# Exploring an antibody interface with a PRC-barrel protein

The target is a PRC-barrel domain containing protein from Halobacteria.

Target sequence: MAATLTDDEVGKTVVDAEQKELGIVAKVDGGRAYVDPNPSVAEHVMAAVGWEGEDEEDYLVTEDMIASVGDEIVLQGDL

Starting antibody Fv, numbered sequentially along each chain: VH: QVQLVQSGAEVKKPGASVKVSCKASGYTFTRYRMHWVRQAPGQGLEWMGYIFLDDNFAKYNEKFRGKATMTSDTSASTAYMELSSLRSDDTAVYYCARRGRGVYGFAYWGQGTTVTVSS VL: DIVMTQSPSTLSASVGDRVTITCKASQDAKKGFAWYQQKPGKAPKLLISDVTKLQSGVPSRFSGSGSGTEFTLTISSLQPDDFATYFCQQYRSLQYTFGQGTKLEIK

Predicted complex (target, then binder):
Amino acid sequence: MAATLTDDEVGKTVVDAEQKELGIVAKVDGGRAYVDPNPSVAEHVMAAVGWEGEDEEDYLVTEDMIASVGDEIVLQGDL
Amino acid sequence: QVQLVQSGAEVKKPGASVKVSCKASGYTFTRYRMHWVRQAPGQGLEWMGYIFLDDNFAKYNEKFRGKATMTSDTSASTAYMELSSLRSDDTAVYYCARRGRGVYGFAYWGQGTTVTVSS
Amino acid sequence: DIVMTQSPSTLSASVGDRVTITCKASQDAKKGFAWYQQKPGKAPKLLISDVTKLQSGVPSRFSGSGSGTEFTLTISSLQPDDFATYFCQQYRSLQYTFGQGTKLEIK
Repeated sequence: MAATLTDDEVGKTVVDAEQKELGIVAKVDGGRAYVDPNPSVAEHVMAAVGWEGEDEEDYLVTEDMIASVGDEIVLQGDL
Repeated sequence: QVQLVQSGAEVKKPGASVKVSCKASGYTFTRYRMHWVRQAPGQGLEWMGYIFLDDNFAKYNEKFRGKATMTSDTSASTAYMELSSLRSDDTAVYYCARRGRGVYGFAYWGQGTTVTVSS
Repeated sequence: DIVMTQSPSTLSASVGDRVTITCKASQDAKKGFAWYQQKPGKAPKLLISDVTKLQSGVPSRFSGSGSGTEFTLTISSLQPDDFATYFCQQYRSLQYTFGQGTKLEIK
């Protein structure tokens, strides 16, 4: 089943391939999730997923970064 | 300097509506969500929801779904919250708030807008 | 929803006292936790974010600690400017919730 992001994903936890919590989906738009990162996420993990400490509140997850969509959104392990 | 300046106090009768504004300056308006928080007289703080300011996507605290409507005018760098079908228990101070840069708490607050609903 | 319960509801203290305010979360808030100060007629002021991160311009006598479900705000030597109401907040979930407040009064 293709990973299609809808408004149903808002509030879901985003995890990496090792099940580490990265953040929570705050909005979905145009096949993209805007993720509010968990404050505990290490800076090197933020960089690895393309989430830089820029002057922004939410960070982008695109469908091509996603391994699965279920109760959680699981990112691919090759980030 | 980041500033959030809200519209003035409102006195309304039950059944009316009110629209509170929050004008932002000192930052790129669409890079941060706007949050709304209310405080009833002598009470604590309640988070009402947030709005994305580029497309008006909003997530509401379920308690306020159907009561509050959040919108924005990006060209005016202004967020709005409308309260409908006002009742006396909607009497409160309403704040807009923004998270800080690299900070997950609300570092910036409007001065608050007092809405009083009385017969 | 993560329920935040503060204690005490009211605290009377003298200038120079060390005071402690506790907030318990109904679920693990991890680092998604902040403290605010509010004076009458004013908006809340963020003191501490991410459990322990002191905000710019906040005096060093304020400190935060805790983990899991229990968090503490400490004022090491109370000053006259510190008499206010204090609120805790969690932002671990998108349904943000605040504690009911602790009023710090002069003895």

All structures and binding effects here are computed predictions, not measurements.

## VH Arg31 to Lys and VH Arg33 to Lys

What happens when neighboring CDR-H1 arginines become lysines?

Result: The variant is predicted to bind more tightly and becomes the working design. VH Lys33 keeps the salt bridges to target Asp36, Glu57 and Asp58, while VH Lys31 gives up hydrogen bonds to target Asp55 and Glu57. Lysine still complements this acidic patch, but the contacts do not explain the gain.

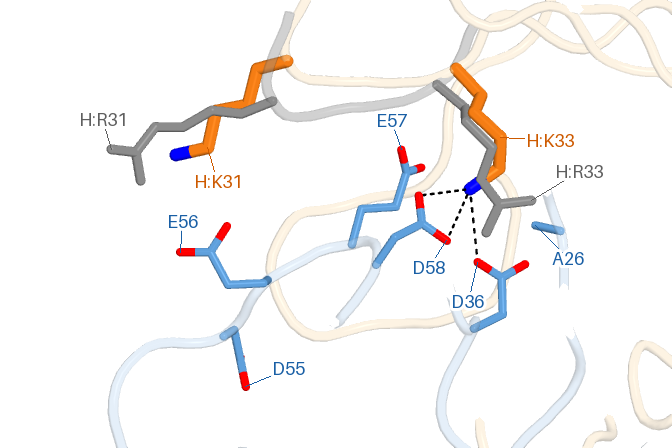
VH Arg31 to Lys and Arg33 to Lys near target Asp36 and Glu57, with old side chains gray, new ones orange and target residues blue. These views use one predicted model apiece and draw its polar contacts as dashes; a bond that most other predictions lack is treated as absent in the text.

## VH Phe57 to Trp and VL Lys31 to Gln

How does a larger CDR-H2 ring fare alongside a neutral CDR-L1 side chain?

Result: The calculation favors the pair, and both substitutions carry forward. VH Trp57 still rests against target Lys27 and also reaches Val10. VL Gln31 only grazes target Pro39 and Ser40, where lysine lay against Ser40. The broader nonpolar contact may help, though neither substitution is tested alone.

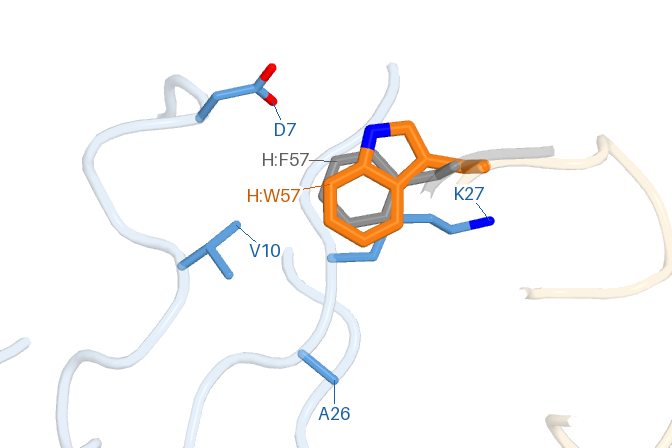
VH Phe57 to Trp beside target Val10 and Lys27.

## VH Tyr50 to Trp and VL Lys30 to Asn

What if CDR-H2 gains another tryptophan and CDR-L1 loses another charge?

Result: Predicted binding is much weaker. VH Trp50 still touches target Ala26 but loses tyrosine's hydrogen bond to its backbone. VL Asn30 gives up the salt bridge to target Glu21. Either loss could account for the drop.

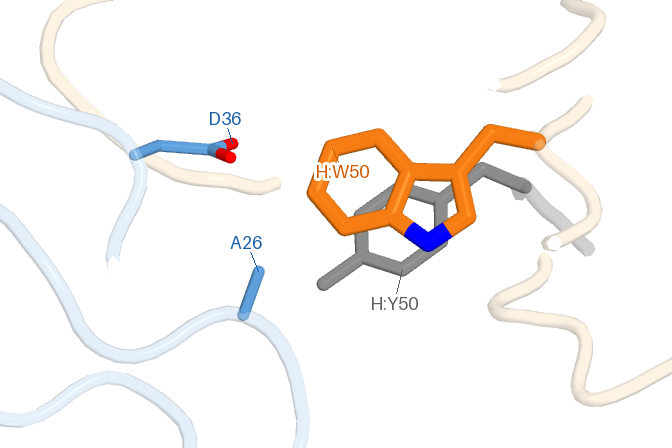
VH Tyr50 to Trp near target Ala26 and Asp36.

## VH Trp57 to Met and VH Arg101 to Phe

How do methionine in CDR-H2 and phenylalanine in CDR-H3 compare?

Result: This variant is strongly disfavored by the calculation. VH Met57 keeps contact with target Lys27 but not Val10. VH Phe101 lies against target Glu54 and Asp55 without arginine's salt bridge to Asp55. A nonpolar ring is probably a poor partner for these carboxylates, although both substitutions may contribute.

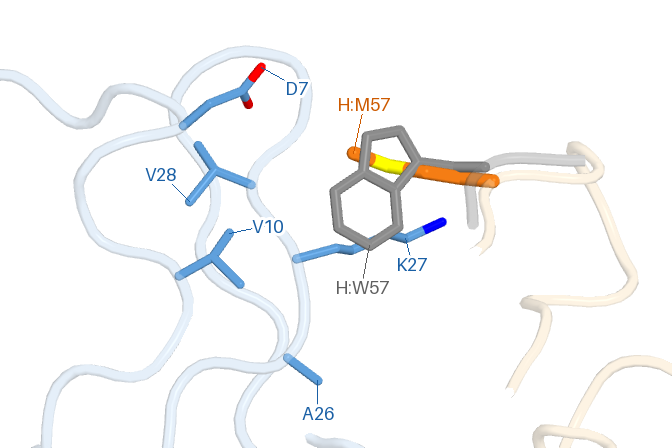
VH Trp57 to Met beside target Val10 and Lys27.

## VH Tyr32 to Ala and VL Arg92 to Gln

What follows from removing a CDR-H1 ring and a CDR-L3 charge?

Result: The pair is predicted to bind far more weakly. VH Ala32 loses most of tyrosine's packing against target Glu57, and neutral VL Gln92 cannot form the salt bridge to target Glu21. New contacts from VH Tyr27 and Thr28 to target Asp55 apparently do not compensate.

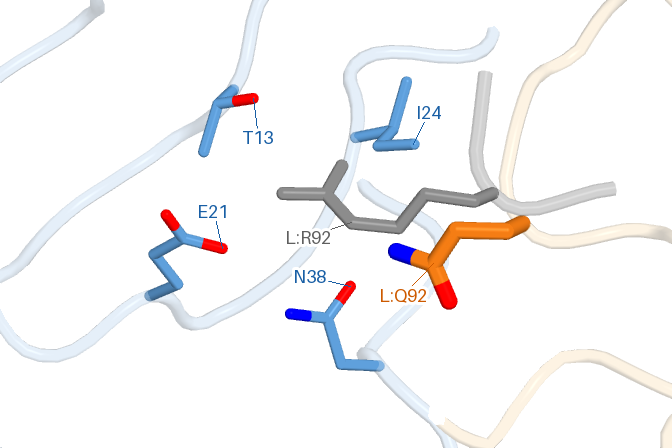
VL Arg92 to Gln among target Glu21, Ile24 and Asn38.

## VH Tyr104 to Leu and VL Arg92 to Lys

What do leucine in CDR-H3 and lysine in CDR-L3 do together?

Result: Predicted binding is about the same, so the working design stays. VL Lys92 preserves the salt bridge to target Glu21, suggesting that either positive side chain can serve. VH Leu104 keeps contact with target Pro39 but not Pro37, and VH Arg99 loses its salt bridge to target Glu57.

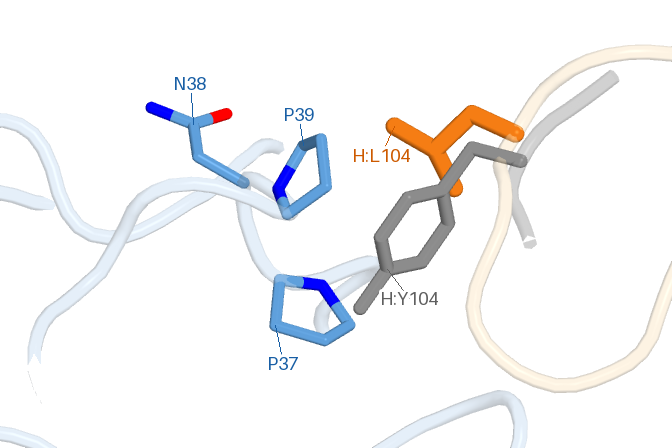
VH Tyr104 to Leu beside target Pro37 and Pro39.

## VH Tyr32 to Val and VH Phe52 to Trp

What if a CDR-H1 side chain shrinks while one in CDR-H2 grows?

Result: The calculation strongly disfavors the combination. VH Val32 still meets target Glu57, but VH Lys33 loses its backbone hydrogen bond to that residue. VH Trp52 retains contact with target Ala26, Lys27 and Asp58 while losing Tyr34.

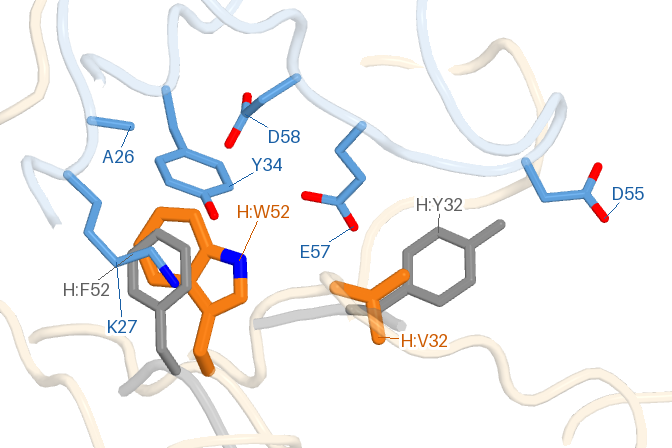
VH Tyr32 to Val and Phe52 to Trp near target Lys27, Tyr34 and Glu57.

## VH Phe52 to Trp

What does this tryptophan do alone?

Result: It is predicted to bind much more weakly. VH Trp52 touches the same target residues as phenylalanine, including Tyr34, but neighboring VH Tyr50 no longer packs against target Ala26. That loss appears in both Trp52 variants, suggesting that the larger ring disturbs a close fit.

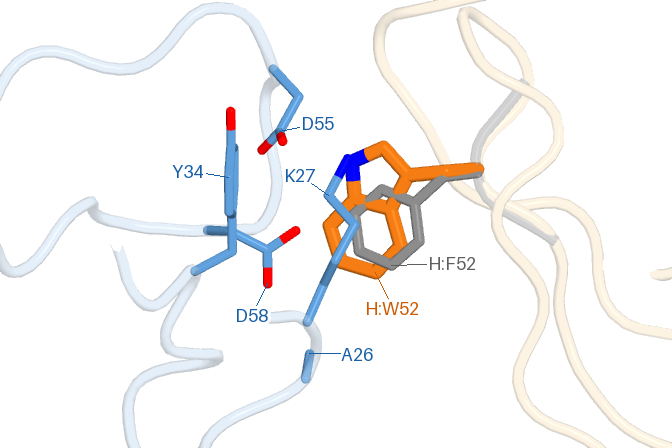
VH Phe52 to Trp among target Ala26, Lys27, Tyr34 and Asp58.

## VH Tyr104 to Phe

Does this CDR-H3 hydroxyl matter?

Result: The calculation finds little difference, and the substitution is not kept. VH Phe104 still covers target Pro37 and Pro39 and adds Asn38, so tyrosine's hydroxyl seems dispensable.

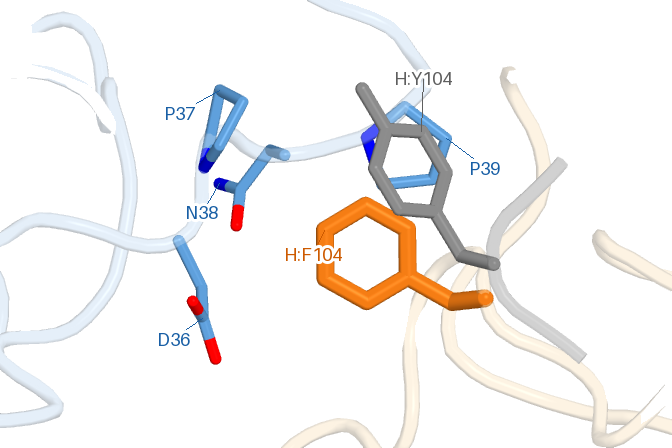
VH Tyr104 to Phe along target Pro37, Asn38 and Pro39.

## VL Leu94 to Tyr

How does a polar aromatic side chain fare in CDR-L3?

Result: The variant is predicted to bind more weakly. VL Tyr94 keeps contact with target Ile24 and trades Val10 and Gly11 for Ala26 and a hydrogen bond to Asp36. Meanwhile, VH Tyr50 loses packing against target Ala26, and VH Tyr104 against Pro37. The disturbed packing may outweigh the new bond.

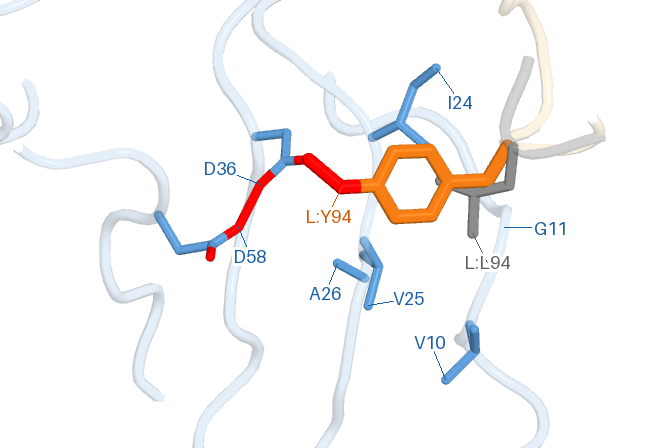
VL Leu94 to Tyr near target Val10, Ile24 and Asp36.

## VH Lys33 to Arg and VH Gly102 to Leu

What happens when arginine returns to CDR-H1 and a CDR-H3 glycine becomes leucine?

Result: The pair is disfavored by the calculation. VH Arg33 makes the same salt bridges as lysine, and VH Leu102 only brushes target Pro39 and Met46. Hydrogen bonds appear nearby, while VL Leu94 loses target Val10. These contacts offer no clear explanation.

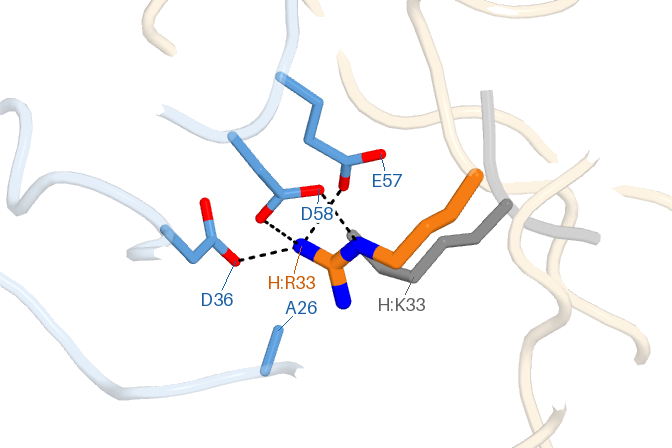
VH Lys33 to Arg facing target Asp36, Glu57 and Asp58.

## VH Tyr104 to His and VL Leu94 to Phe

How does histidine in CDR-H3 combine with phenylalanine in CDR-L3?

Result: Predicted binding is essentially unchanged, and the working design stands. VH His104 hydrogen-bonds to target Asp36 and the Pro37 backbone, while VH Lys33 loses its salt bridge to Asp36. VL Phe94 touches target Gly11 and Ile24 but loses Val10.

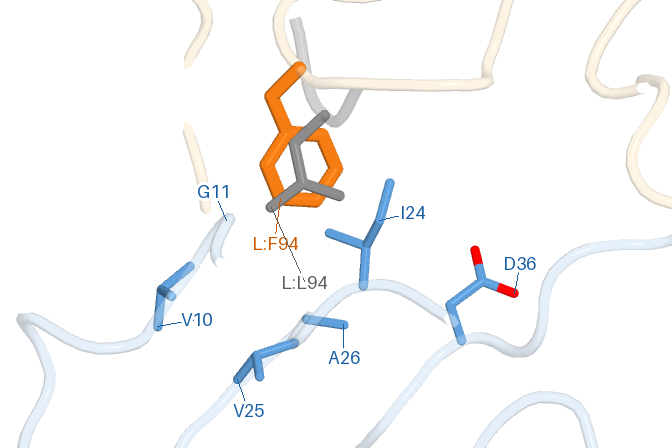
VL Leu94 to Phe near target Val10, Gly11 and Ile24.

## VL Gln31 to Met

Does a less polar side chain matter here in CDR-L1?

Result: The calculation has no clear preference, so glutamine stays. Both side chains merely skim target Pro39 and Ser40, which may leave their chemistry little influence.

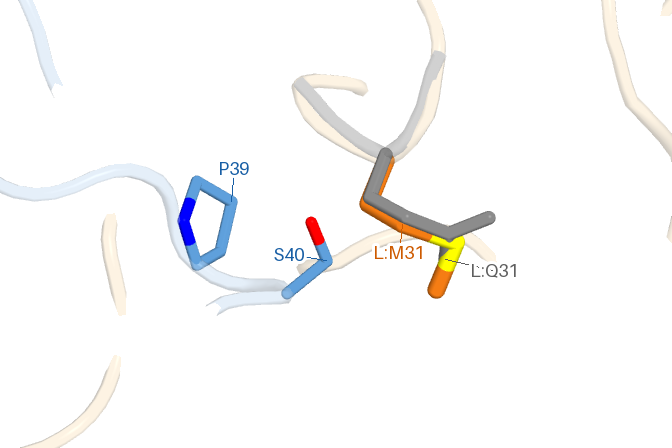
VL Gln31 to Met beside target Pro39 and Ser40.

## VH Tyr50 to Trp and VL Leu94 to Tyr

What comes of enlarging side chains in both CDR-H2 and CDR-L3?

Result: Much weaker binding is predicted. The modelled complex is too uncertain for its contacts to be interpreted, although each substitution also appears in an earlier disfavored variant.

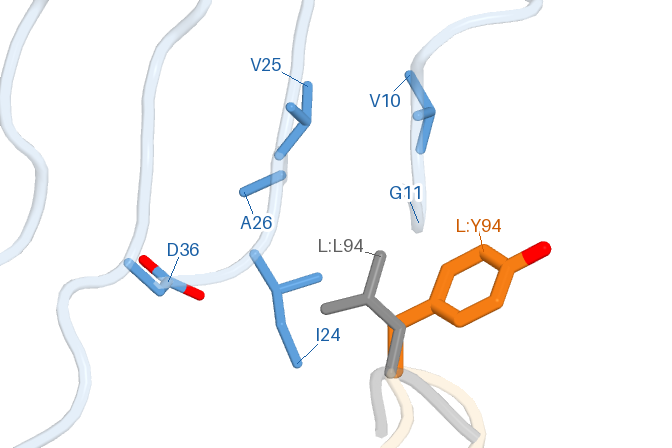
VL Leu94 to Tyr with target Val10, Ile24 and Asp36.

## VH Tyr104 to His

What does this histidine do with VL Leu94 left in place?

Result: The variant is predicted to bind more tightly and becomes the working design. VH His104 keeps contact with target Pro39 and replaces packing against Pro37 with hydrogen bonds to its backbone and to Asp36. VH Lys33 again loses its salt bridge to target Asp36.

Tyrosine, leucine and phenylalanine make neither hydrogen bond, so the small polar ring may suit this spot better. The same bonds bring no net gain alongside VL Phe94, suggesting that this substitution offsets the benefit.

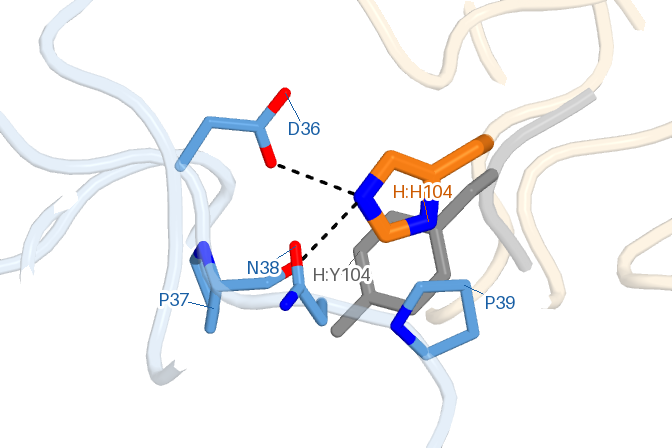
VH Tyr104 to His beside target Asp36, Pro37 and Pro39.

## What the predictions favor

The best design overall carries VH Arg31 to Lys, Arg33 to Lys, Phe57 to Trp and Tyr104 to His, plus VL Lys31 to Gln. It is predicted to bind much more tightly than the start, with a confidently modelled interface.

Final sequence: VH: QVQLVQSGAEVKKPGASVKVSCKASGYTFTKYKMHWVRQAPGQGLEWMGYIFLDDNWAKYNEKFRGKATMTSDTSASTAYMELSSLRSDDTAVYYCARRGRGVHGFAYWGQGTTVTVSS VL: DIVMTQSPSTLSASVGDRVTITCKASQDAKQGFAWYQQKPGKAPKLLISDVTKLQSGVPSRFSGSGSGTEFTLTISSLQPDDFATYFCQQYRSLQYTFGQGTKLEIK

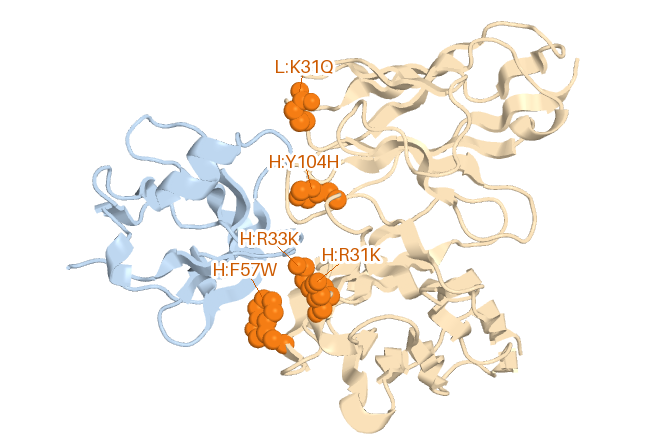
The final complex, with the target pale blue, the binder pale orange and substituted side chains as orange spheres.

The predictions favor positive side chains facing the target's acids: VH Lys33 at Glu57 and Asp58, VH Arg99 at Asp36 and Glu57, VH Arg101 at Asp55, and VL Lys30 and Arg92 at Glu21. VH Asp55 supplies the opposite charge for target Lys27.

Around target Val10, Ile24, Ala26 and Lys27, they favor closely fitted aromatic and nonpolar side chains: VH Tyr50, with its hydrogen bond to the target backbone, VH Phe52, VH Trp57 and VL Leu94. Beside target Asp36 and Pro37, they prefer a hydrogen-bonding histidine at VH 104.

The clearest substitutions to avoid are VH Phe52 to Trp and VL Leu94 to Tyr, each disfavored alone. Variants that remove the charge at VH 101, VL 30 or VL 92, shrink VH Tyr32 or put tryptophan at VH 50 are strongly disfavored too, though that evidence comes only from paired substitutions.